# Minibinder design against a stress-response A/B barrel protein

The target is a stress-response A/B barrel domain-containing protein from Pentapetalae, a group of flowering plants, and the sequence used may be one domain of it. Its site is a helical stretch near the C-terminus and the strand that follows.

Target sequence: MAEQWVSPPMQICTSPYIEMQILSNKGETNESDPFRSWSVITNGFKHLVVVKFKEDVVVEEILKGMEKLVSEVDAVKSFEWGQDIESQEMLRQGYTHAFLMTFEKKEDYTAFTSHPSHIEFSATFVTAIDKFVVLDFPSVLAKSPA

Starting binder: QNESLKEAFRALITFVIIIIKMYLKAKKNKGGDDDDDEGGISEEQFQMMMQIAIRQFRNIMEQLKQEQQQQ

Predicted structure:
Amino acid sequence: MAEQWVSPPMQICTSPYIEMQILSNKGETNESDPFRSWSVITNGFKHLVVVKFKEDVVVEEILKGMEKLVSEVDAVKSFEWGQDIESQEMLRQGYTHAFLMTFEKKEDYTAFTSHPSHIEFSATFVTAIDKFVVLDFPSVLAKSPA
Amino acid sequence: QNESLKEAFRALITFVIIIIKMYLKAKKNKGGDDDDDEGGISEEQFQMMMQIAIRQFRNIMEQLKQEQQQQ
Repeated sequence: MAEQWVSPPMQICTSPYIEMQILSNKGETNESDPFRSWSVITNGFKHLVVVKFKEDVVVEEILKGMEKLVSEVDAVKSFEWGQDIESQEMLRQGYTHAFLMTFEKKEDYTAFTSHPSHIEFSATFVTAIDKFVVLDFPSVLAKSPA
Repeated sequence: QNESLKEAFRALITFVIIIIKMYLKAKKNKGGDDDDDEGGISEEQFQMMMQIAIRQFRNIMEQLKQEQQQQ
């Protein structure tokens, strides 16, 4: 495939370009252009939230609200969460839960975060937490699943 | 389209009001009791939550601009 990103800005929404492929390299001839195989593995865009819930919070109710939000917004490709059970206190730094949402692309993440249901849920969510960390990033699949 | 963005704006205003109320509640309750502010938030938490609100506002404005340009 001799696709080069040099010219057309108008090809943003086609399927062959859904990967955030960095088809910027020209003149590279090692194992050559990293875009040549198009097996560049991206695993979409990730929204990771790690929190410490307040002691009085019924976490199950927060999780039900989060599941409802995810079911209302088709842009979310997957949602998973977990409670820490293994980390030593110093490594955990008080955080207790992690939530991970996966989107096919960043535009889907933007649509999710600007969705009225997400904004409304955020107001409830912030009343339930002591502290949190948010990371939003394009995911790179470094090891294929077995 | 524009109606969904208007709903997003209203939700954002509500979100900001809630955060401000939580912050002000914490300041009022600090006058006499350190253990009695479970409904409030610290200055640091307030600042972090306002950053979330600012990000949401920017996203709504970007969506609004895109919809206006598609006319």

The binder has 71 residues, with two helices joined by a loop. All structures and binding outcomes here are computed, not measured. Each variant is built on the best design so far, called the template, and compared with it. The first template is the starting binder, which has no reliably predicted position on the target.

## Positions along both binder helices

The first variant is Met22Gly + Ile52Trp, one change in each helix; neither original residue has contacts that can be trusted. Under this pair, predicted affinity goes down, and the template stays. The variant has no dependable pose either. Glycine tends to weaken helices and tryptophan needs room, but neither can be singled out.

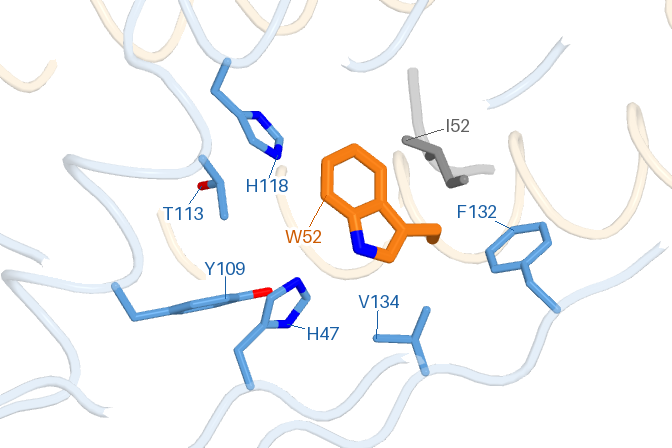
Ile52Trp near the target's Tyr109, His118 and Phe132, with the old side chain in gray, the new one in orange and target residues in blue. The close-ups each come from a single predicted structure, whose polar contacts are dashed; the text follows the consensus of the predictions, so the two can differ.

Ala8Leu + Ile60Glu enlarges a side chain in helix 1 and puts a charge in helix 2, again with no known contacts to go on. The pair is predicted to hurt binding and is dropped. Placement remains uncertain, so contacts offer no explanation.

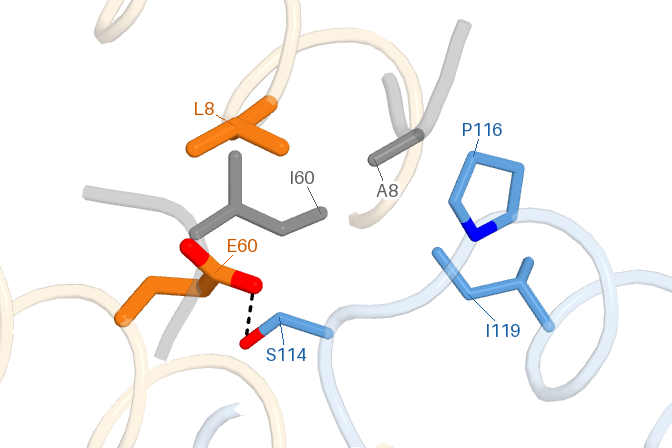
Ala8Leu + Ile60Glu with the target's Ser114, Pro116 and Ile119.

Ala8Gly + Glu38Gln + Asn59Tyr changes both helices and the loop of the still unplaced binder. Where these changes are made, modelled affinity slips, and they are discarded. The variant again finds no settled position, leaving the cause open.

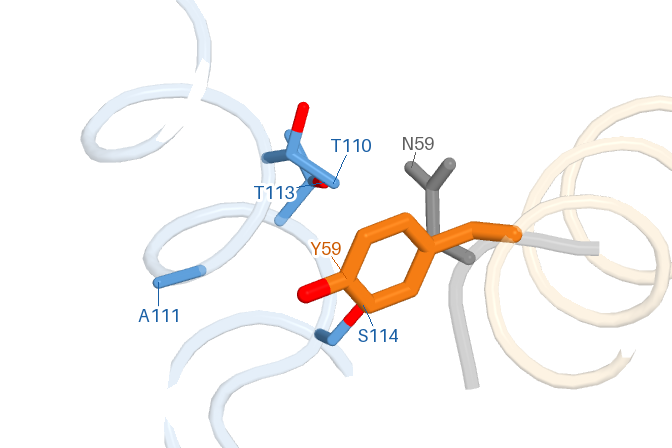
Asn59Tyr beside the target's Thr110, Ala111, Thr113 and Ser114.

Ala8Ser + Asn59Ala revisits two of those positions, whose original contacts are unknown. Following this pair, the binder is expected to bind far more tightly, and the variant becomes the template. It docks in a defined way, with Ser8 hydrogen-bonding to the backbone of the target's Ser114 and Ala59 resting against the target's Thr113 and Ser114. Small side chains probably let both helices approach closely while the hydroxyl adds an anchor, though the two changes share the credit.

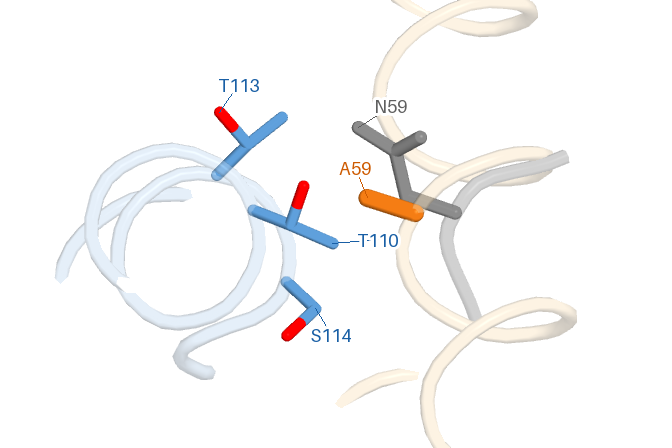
Asn59Ala next to the target's Thr110, Thr113 and Ser114.

## Around the target's Pro116 and Phe132

Met48Phe + Ile60Met alters two helix 2 residues: Met48 lies against the target's Phe132, and Ile60 against its Ser114 and Ile119. The binder is now predicted to bind much less readily, so the template stands. The defined pose is gone. Both replacements are hydrophobic, which suggests that shape matters at one or both positions.

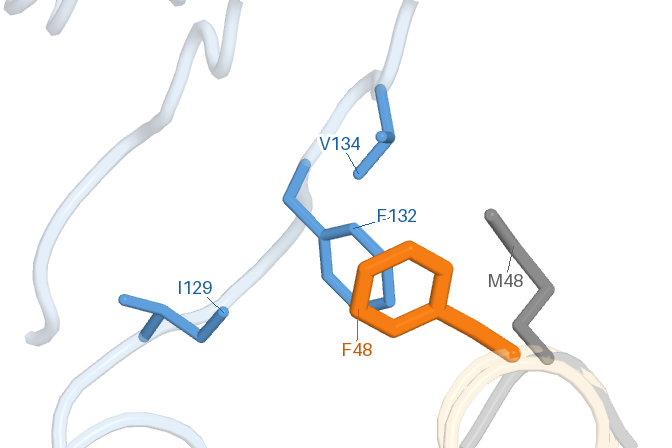
Met48Phe near the target's Ile129, Phe132 and Val134, with the variant laid onto the template's pose.

Next is Ser4Asp + Ala11Tyr + Met49Val. In helix 1, Ser4 grazes the target's Pro116 and Ala11 meets its Ile119; in helix 2, Met49 meets its Val126. The prediction is essentially no effect on binding, and the changes are not kept. On the target, Asp4 sits against Pro116, Tyr11 spreads over Pro116, Ile119 and Glu120, and Val49 reaches Phe132 as well as Val126. The broader contact brings no net gain, perhaps because gains and costs cancel.

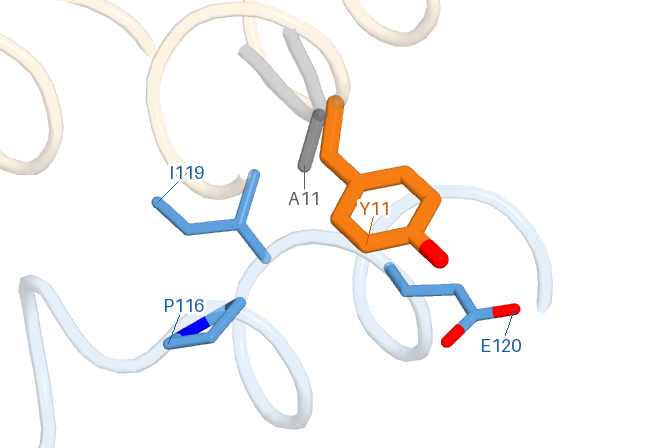
Ala11Tyr with the target's Pro116, Ile119 and Glu120.

Ala11Thr on its own replaces the methyl group touching the target's Ile119. Under this change, computed affinity goes down sharply, and Ala11 stays. Thr11 touches the target's Ile119 and Glu120. Elsewhere the binder's Met22 leaves the target's Thr127, and the binder's Glu62 gains a salt bridge to the target's Lys106. Since tyrosine was accommodated in the previous variant, size alone is an unlikely cause. Threonine branches close to the backbone and may strain or shift helix 1.

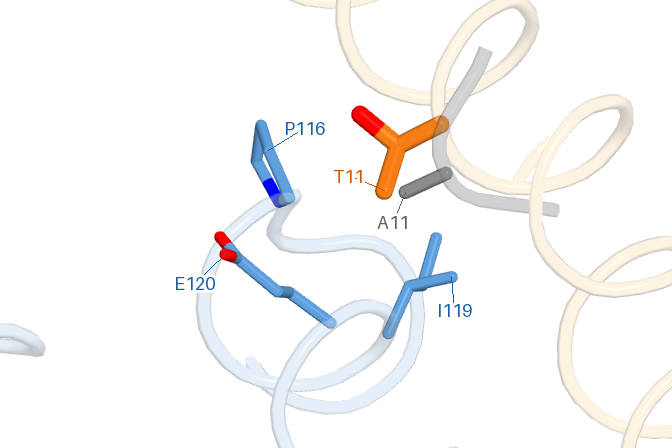
Ala11Thr facing the target's Pro116, Ile119 and Glu120.

In Glu7Lys + Gln45Met + Ile60Val, the outgoing Glu7 touches the target's Pro116, Gln45 hydrogen-bonds to the backbone of its Asp130, and Ile60 contacts its Ser114 and Ile119. Together the changes are predicted to help binding, and all three enter the template. Lys7 still meets Pro116, Val60 keeps only Ser114, and Met45 lies along the target's Ile129, Asp130, Lys131 and Phe132. The binder's Leu12 and Gln56 gain contact with the target's Ile119 and His118 respectively, while its Arg55 loses a hydrogen bond to the target's Tyr109. Methionine's flexible nonpolar chain plausibly suits the strand, but its effect is not isolated.

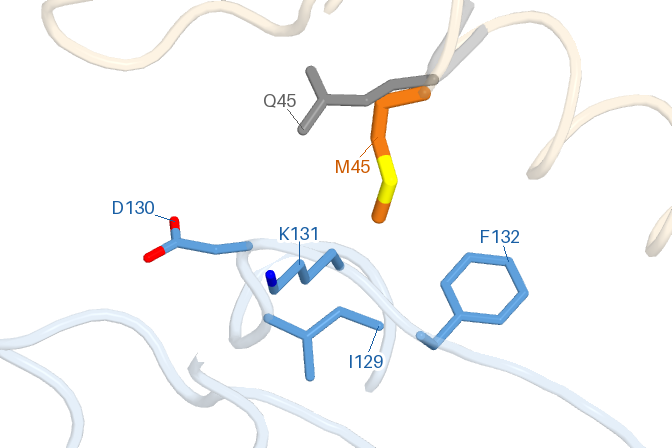
Gln45Met along the target's Ile129, Asp130, Lys131 and Phe132.

Glu38Ser removes a charge from the binder's loop, at a residue with no lasting target contact. Where this change is made, predicted affinity is preserved, and the template keeps Glu38. Serine also stays clear of the target, which probably explains the indifference.

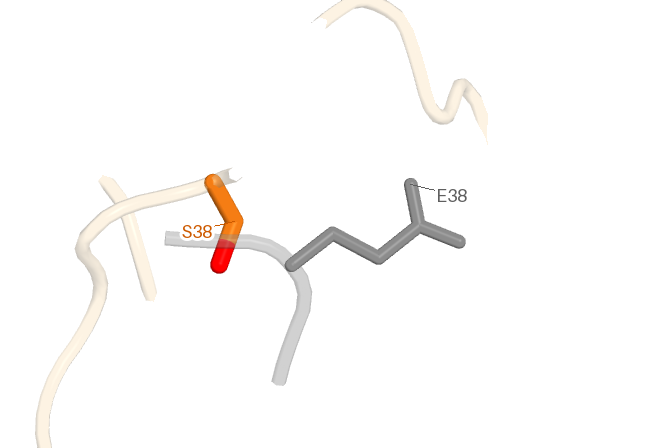
Glu38Ser in the binder's loop, with no target residue close enough to draw.

Met45Val + Met49Tyr + Gln63Tyr runs along helix 2. Met45 covers the target's strand, Met49 touches its Val126, and Gln63 brushes its Thr110, Ala111 and Ser114. Following these changes, the binder is expected to bind far less tightly, and none is retained. Val45 makes no steady contact. Tyr49 touches the target's Val126 and hydrogen-bonds to its backbone, Tyr63 meets the target's Ala111, and the binder's Arg55 regains its bond to the target's Tyr109. Losing the strand contact at position 45 is a likely cost, although either tyrosine could contribute.

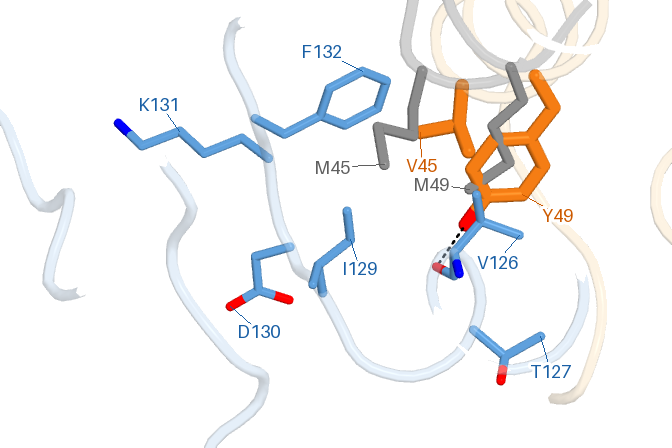
Met45Val + Met49Tyr near the target's Val126, Thr127 and Ile129 through Phe132.

## The target's helical face from Ser114 to Val126

Val60Asn puts an amide in place of the nonpolar side chain resting on the target's Ser114. The modelled binder now binds much less readily, and Val60 stays. No trustworthy pose remains. Asparagine is close to valine in size, so its polarity is a likely problem: an amide is costly to bury without hydrogen-bond partners.

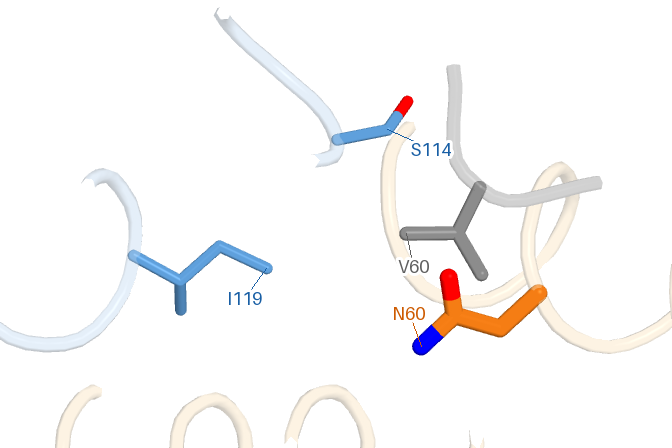
Val60Asn beside the target's Ser114 and Ile119.

Val60Ile restores the original residue at that same contact with the target's Ser114. The predicted call is no real change in binding, so the template keeps valine. Ile60 also reaches the target's Ile119, while the binder's Leu12 and Gln56 lose their respective contacts with the target's Ile119 and His118. Either branched hydrophobic residue seems to serve, suggesting that the earlier gain came mainly from Glu7Lys, Gln45Met or both.

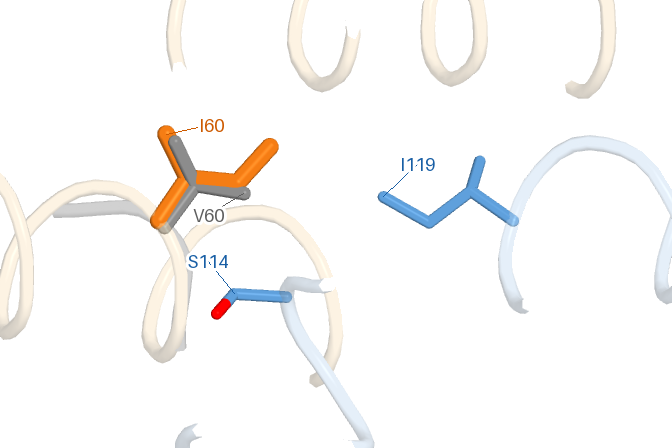
Val60Ile with the target's Ser114 and Ile119.

Leu12Ile + Met49Ile changes the binder residues that touch the target's Ile119 and Val126, respectively. Under this pair, computed affinity holds steady, and the template is unchanged. Both contacts persist and Ile49 also reaches the target's Phe132, while the binder's Gln56 leaves the target's His118. These positions appear to tolerate similar aliphatic side chains.

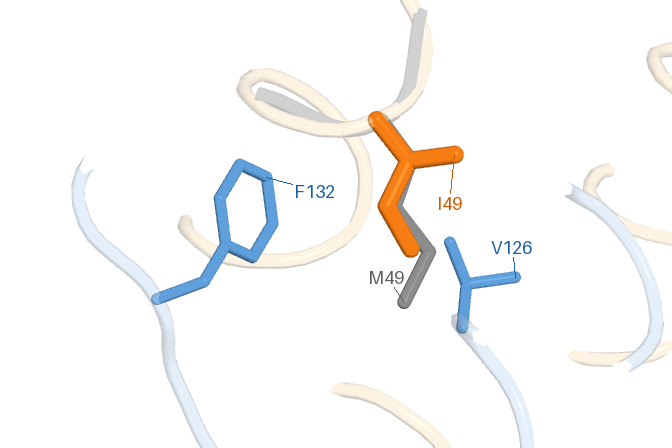
Met49Ile near the target's Val126 and Phe132.

Ser8Tyr swaps the serine that hydrogen-bonds to the backbone of the target's Ser114 for an aromatic residue. It is predicted to hurt binding severely, and Ser8 stays. The binder can no longer be placed reliably. Tyrosine's hydroxyl sits much farther out, so it probably cannot make the same bond, and its ring may crowd the target.

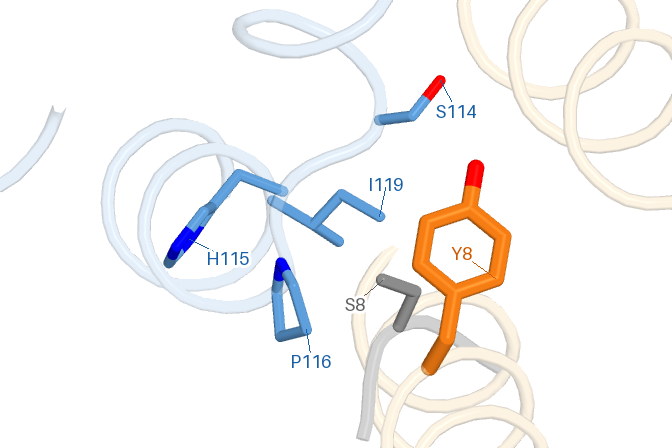
Ser8Tyr by the target's Ser114, His115, Pro116 and Ile119.

Leu12Tyr + Phe15Ser changes neighbouring turns of helix 1, where Leu12 contacts the target's Ile119 and Phe15 covers its Ser122, Ala123 and Val126. Where both are made, predicted affinity falls steeply, and the pair is dropped. Tyr12 only grazes the target's Ile119, Ser15 scarcely reaches its Ile119 and Ala123, and the binder's Gln56 loses the target's His118. Removing the phenyl ring probably uncovers a largely nonpolar patch, though Tyr12 may share responsibility.

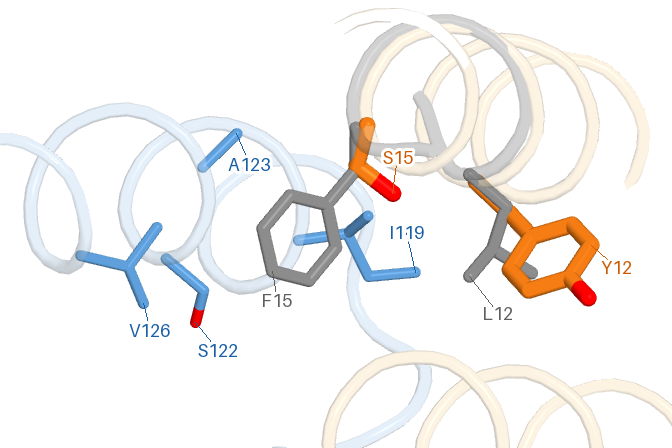
Leu12Tyr + Phe15Ser opposite the target's Ile119, Ser122, Ala123 and Val126.

Gln56Met replaces a helix 2 residue that lies against the target's His118 and Ile119 and hydrogen-bonds to its Ser122. Following this change, the binder is expected to bind more tightly, and the variant becomes the template. Met56 fits against the target's Thr113, His118, Ile119 and Ser122. The binder's Leu12 loses the target's Ile119, and its Met45 loses the target's Asp130. Filling this space with a flexible nonpolar chain appears to be worth more than the hydrogen bond.

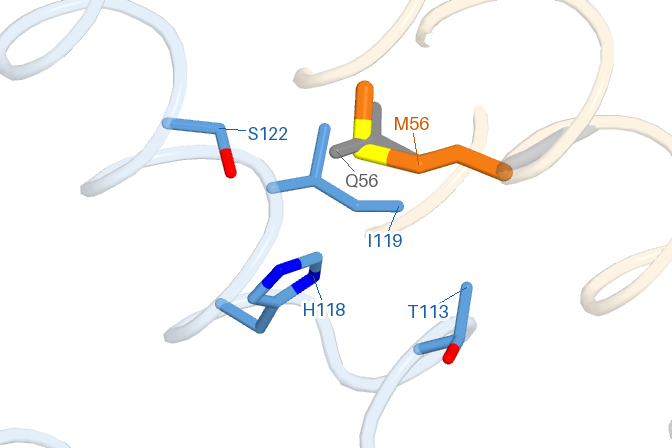
Gln56Met among the target's Thr113, His118, Ile119 and Ser122.

## The binder's N-terminal edge

Gln1Ser shortens the binder's first residue, which has no persistent target contact. The binder is predicted to bind as before, and the change is not adopted. Ser1 makes no steady contact either, as might be expected of a free chain end.

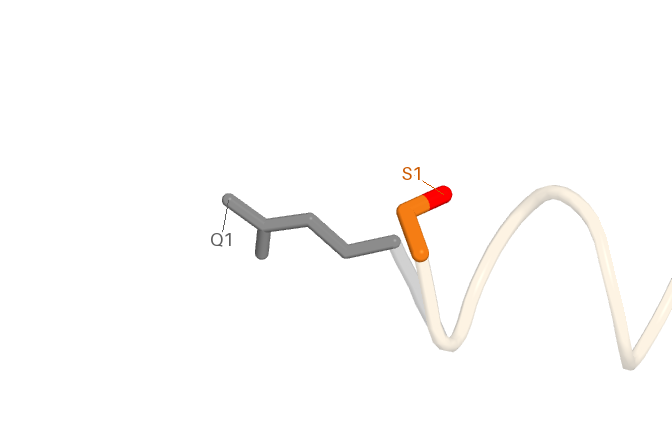
Gln1Ser at the binder's N-terminus, with no target residue near enough to draw.

Leu5Ile changes a helix 1 residue that also lacks steady contact with the target. The predicted effect on binding is negligible, and Leu5 stays. Ile5 remains off the interface, and although the binder's Leu12 touches the target's Ile119 again, that contact seems to add little.

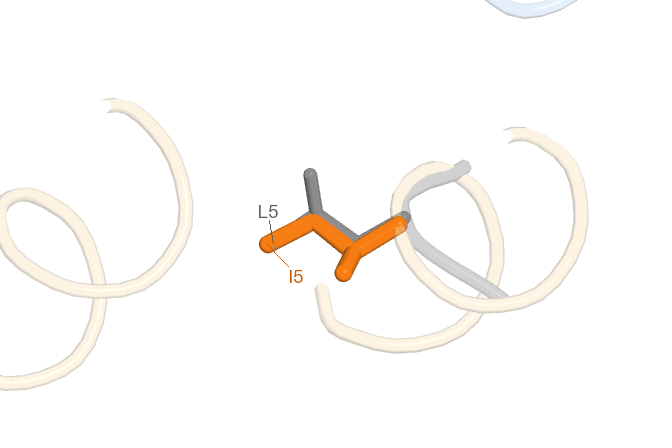
Leu5Ile in helix 1, with no target residue within drawing range.

## What the target asks of a binder

The best design overall carries Glu7Lys + Ala8Ser + Gln45Met + Gln56Met + Asn59Ala + Ile60Val. It has a confidently modelled interface and is predicted to bind far better than the starting binder.

Final sequence: QNESLKKSFRALITFVIIIIKMYLKAKKNKGGDDDDDEGGISEEMFQMMMQIAIRMFRAVMEQLKQEQQQQ

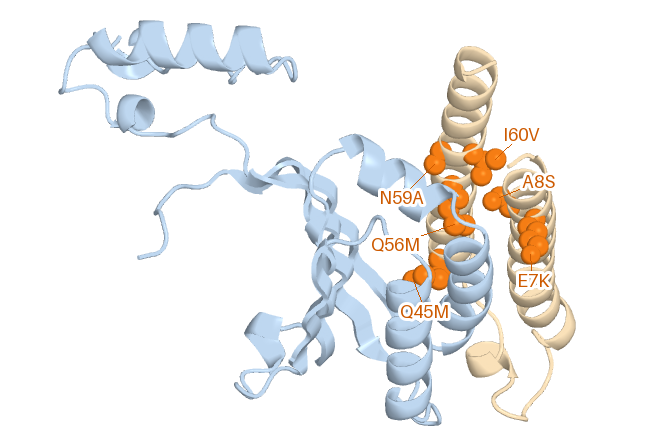
The final complex, with the target in pale blue, the binder in pale orange and side chains that differ from the start as orange spheres.

Around the target's Thr113 and Ser114, the predictions favor a close fit: serine at binder position 8 for a backbone hydrogen bond, alanine at 59, and valine or isoleucine at 60. Along the target's helical face, they favor nonpolar cover, with methionine at 56 against His118 and Ile119, alanine at 11 against Ile119, and phenylalanine at 15 over Ser122, Ala123 and Val126. Binder positions 12 and 49 appear to accept similar aliphatic residues.

The target's Phe132 is met by the binder's Met45, Met48 and Ile52, and a long nonpolar side chain seems preferable at 45. Around the rim, the binder's Lys7, Met22 and Glu62 touch the target's Pro116, Thr127 and Thr110 respectively, and its Arg55 forms a salt bridge with the target's Asp136. None of these rim contacts is tested alone.

The predictions argue most clearly against tyrosine at binder position 8, threonine at 11 and asparagine at 60. Shortening the side chain at 15 or 45 also looks risky, though that evidence comes from combined changes. Changes away from the interface, at 1, 5 and 38, make little predicted difference, and extra contacts help only if the close, mostly nonpolar fit is maintained.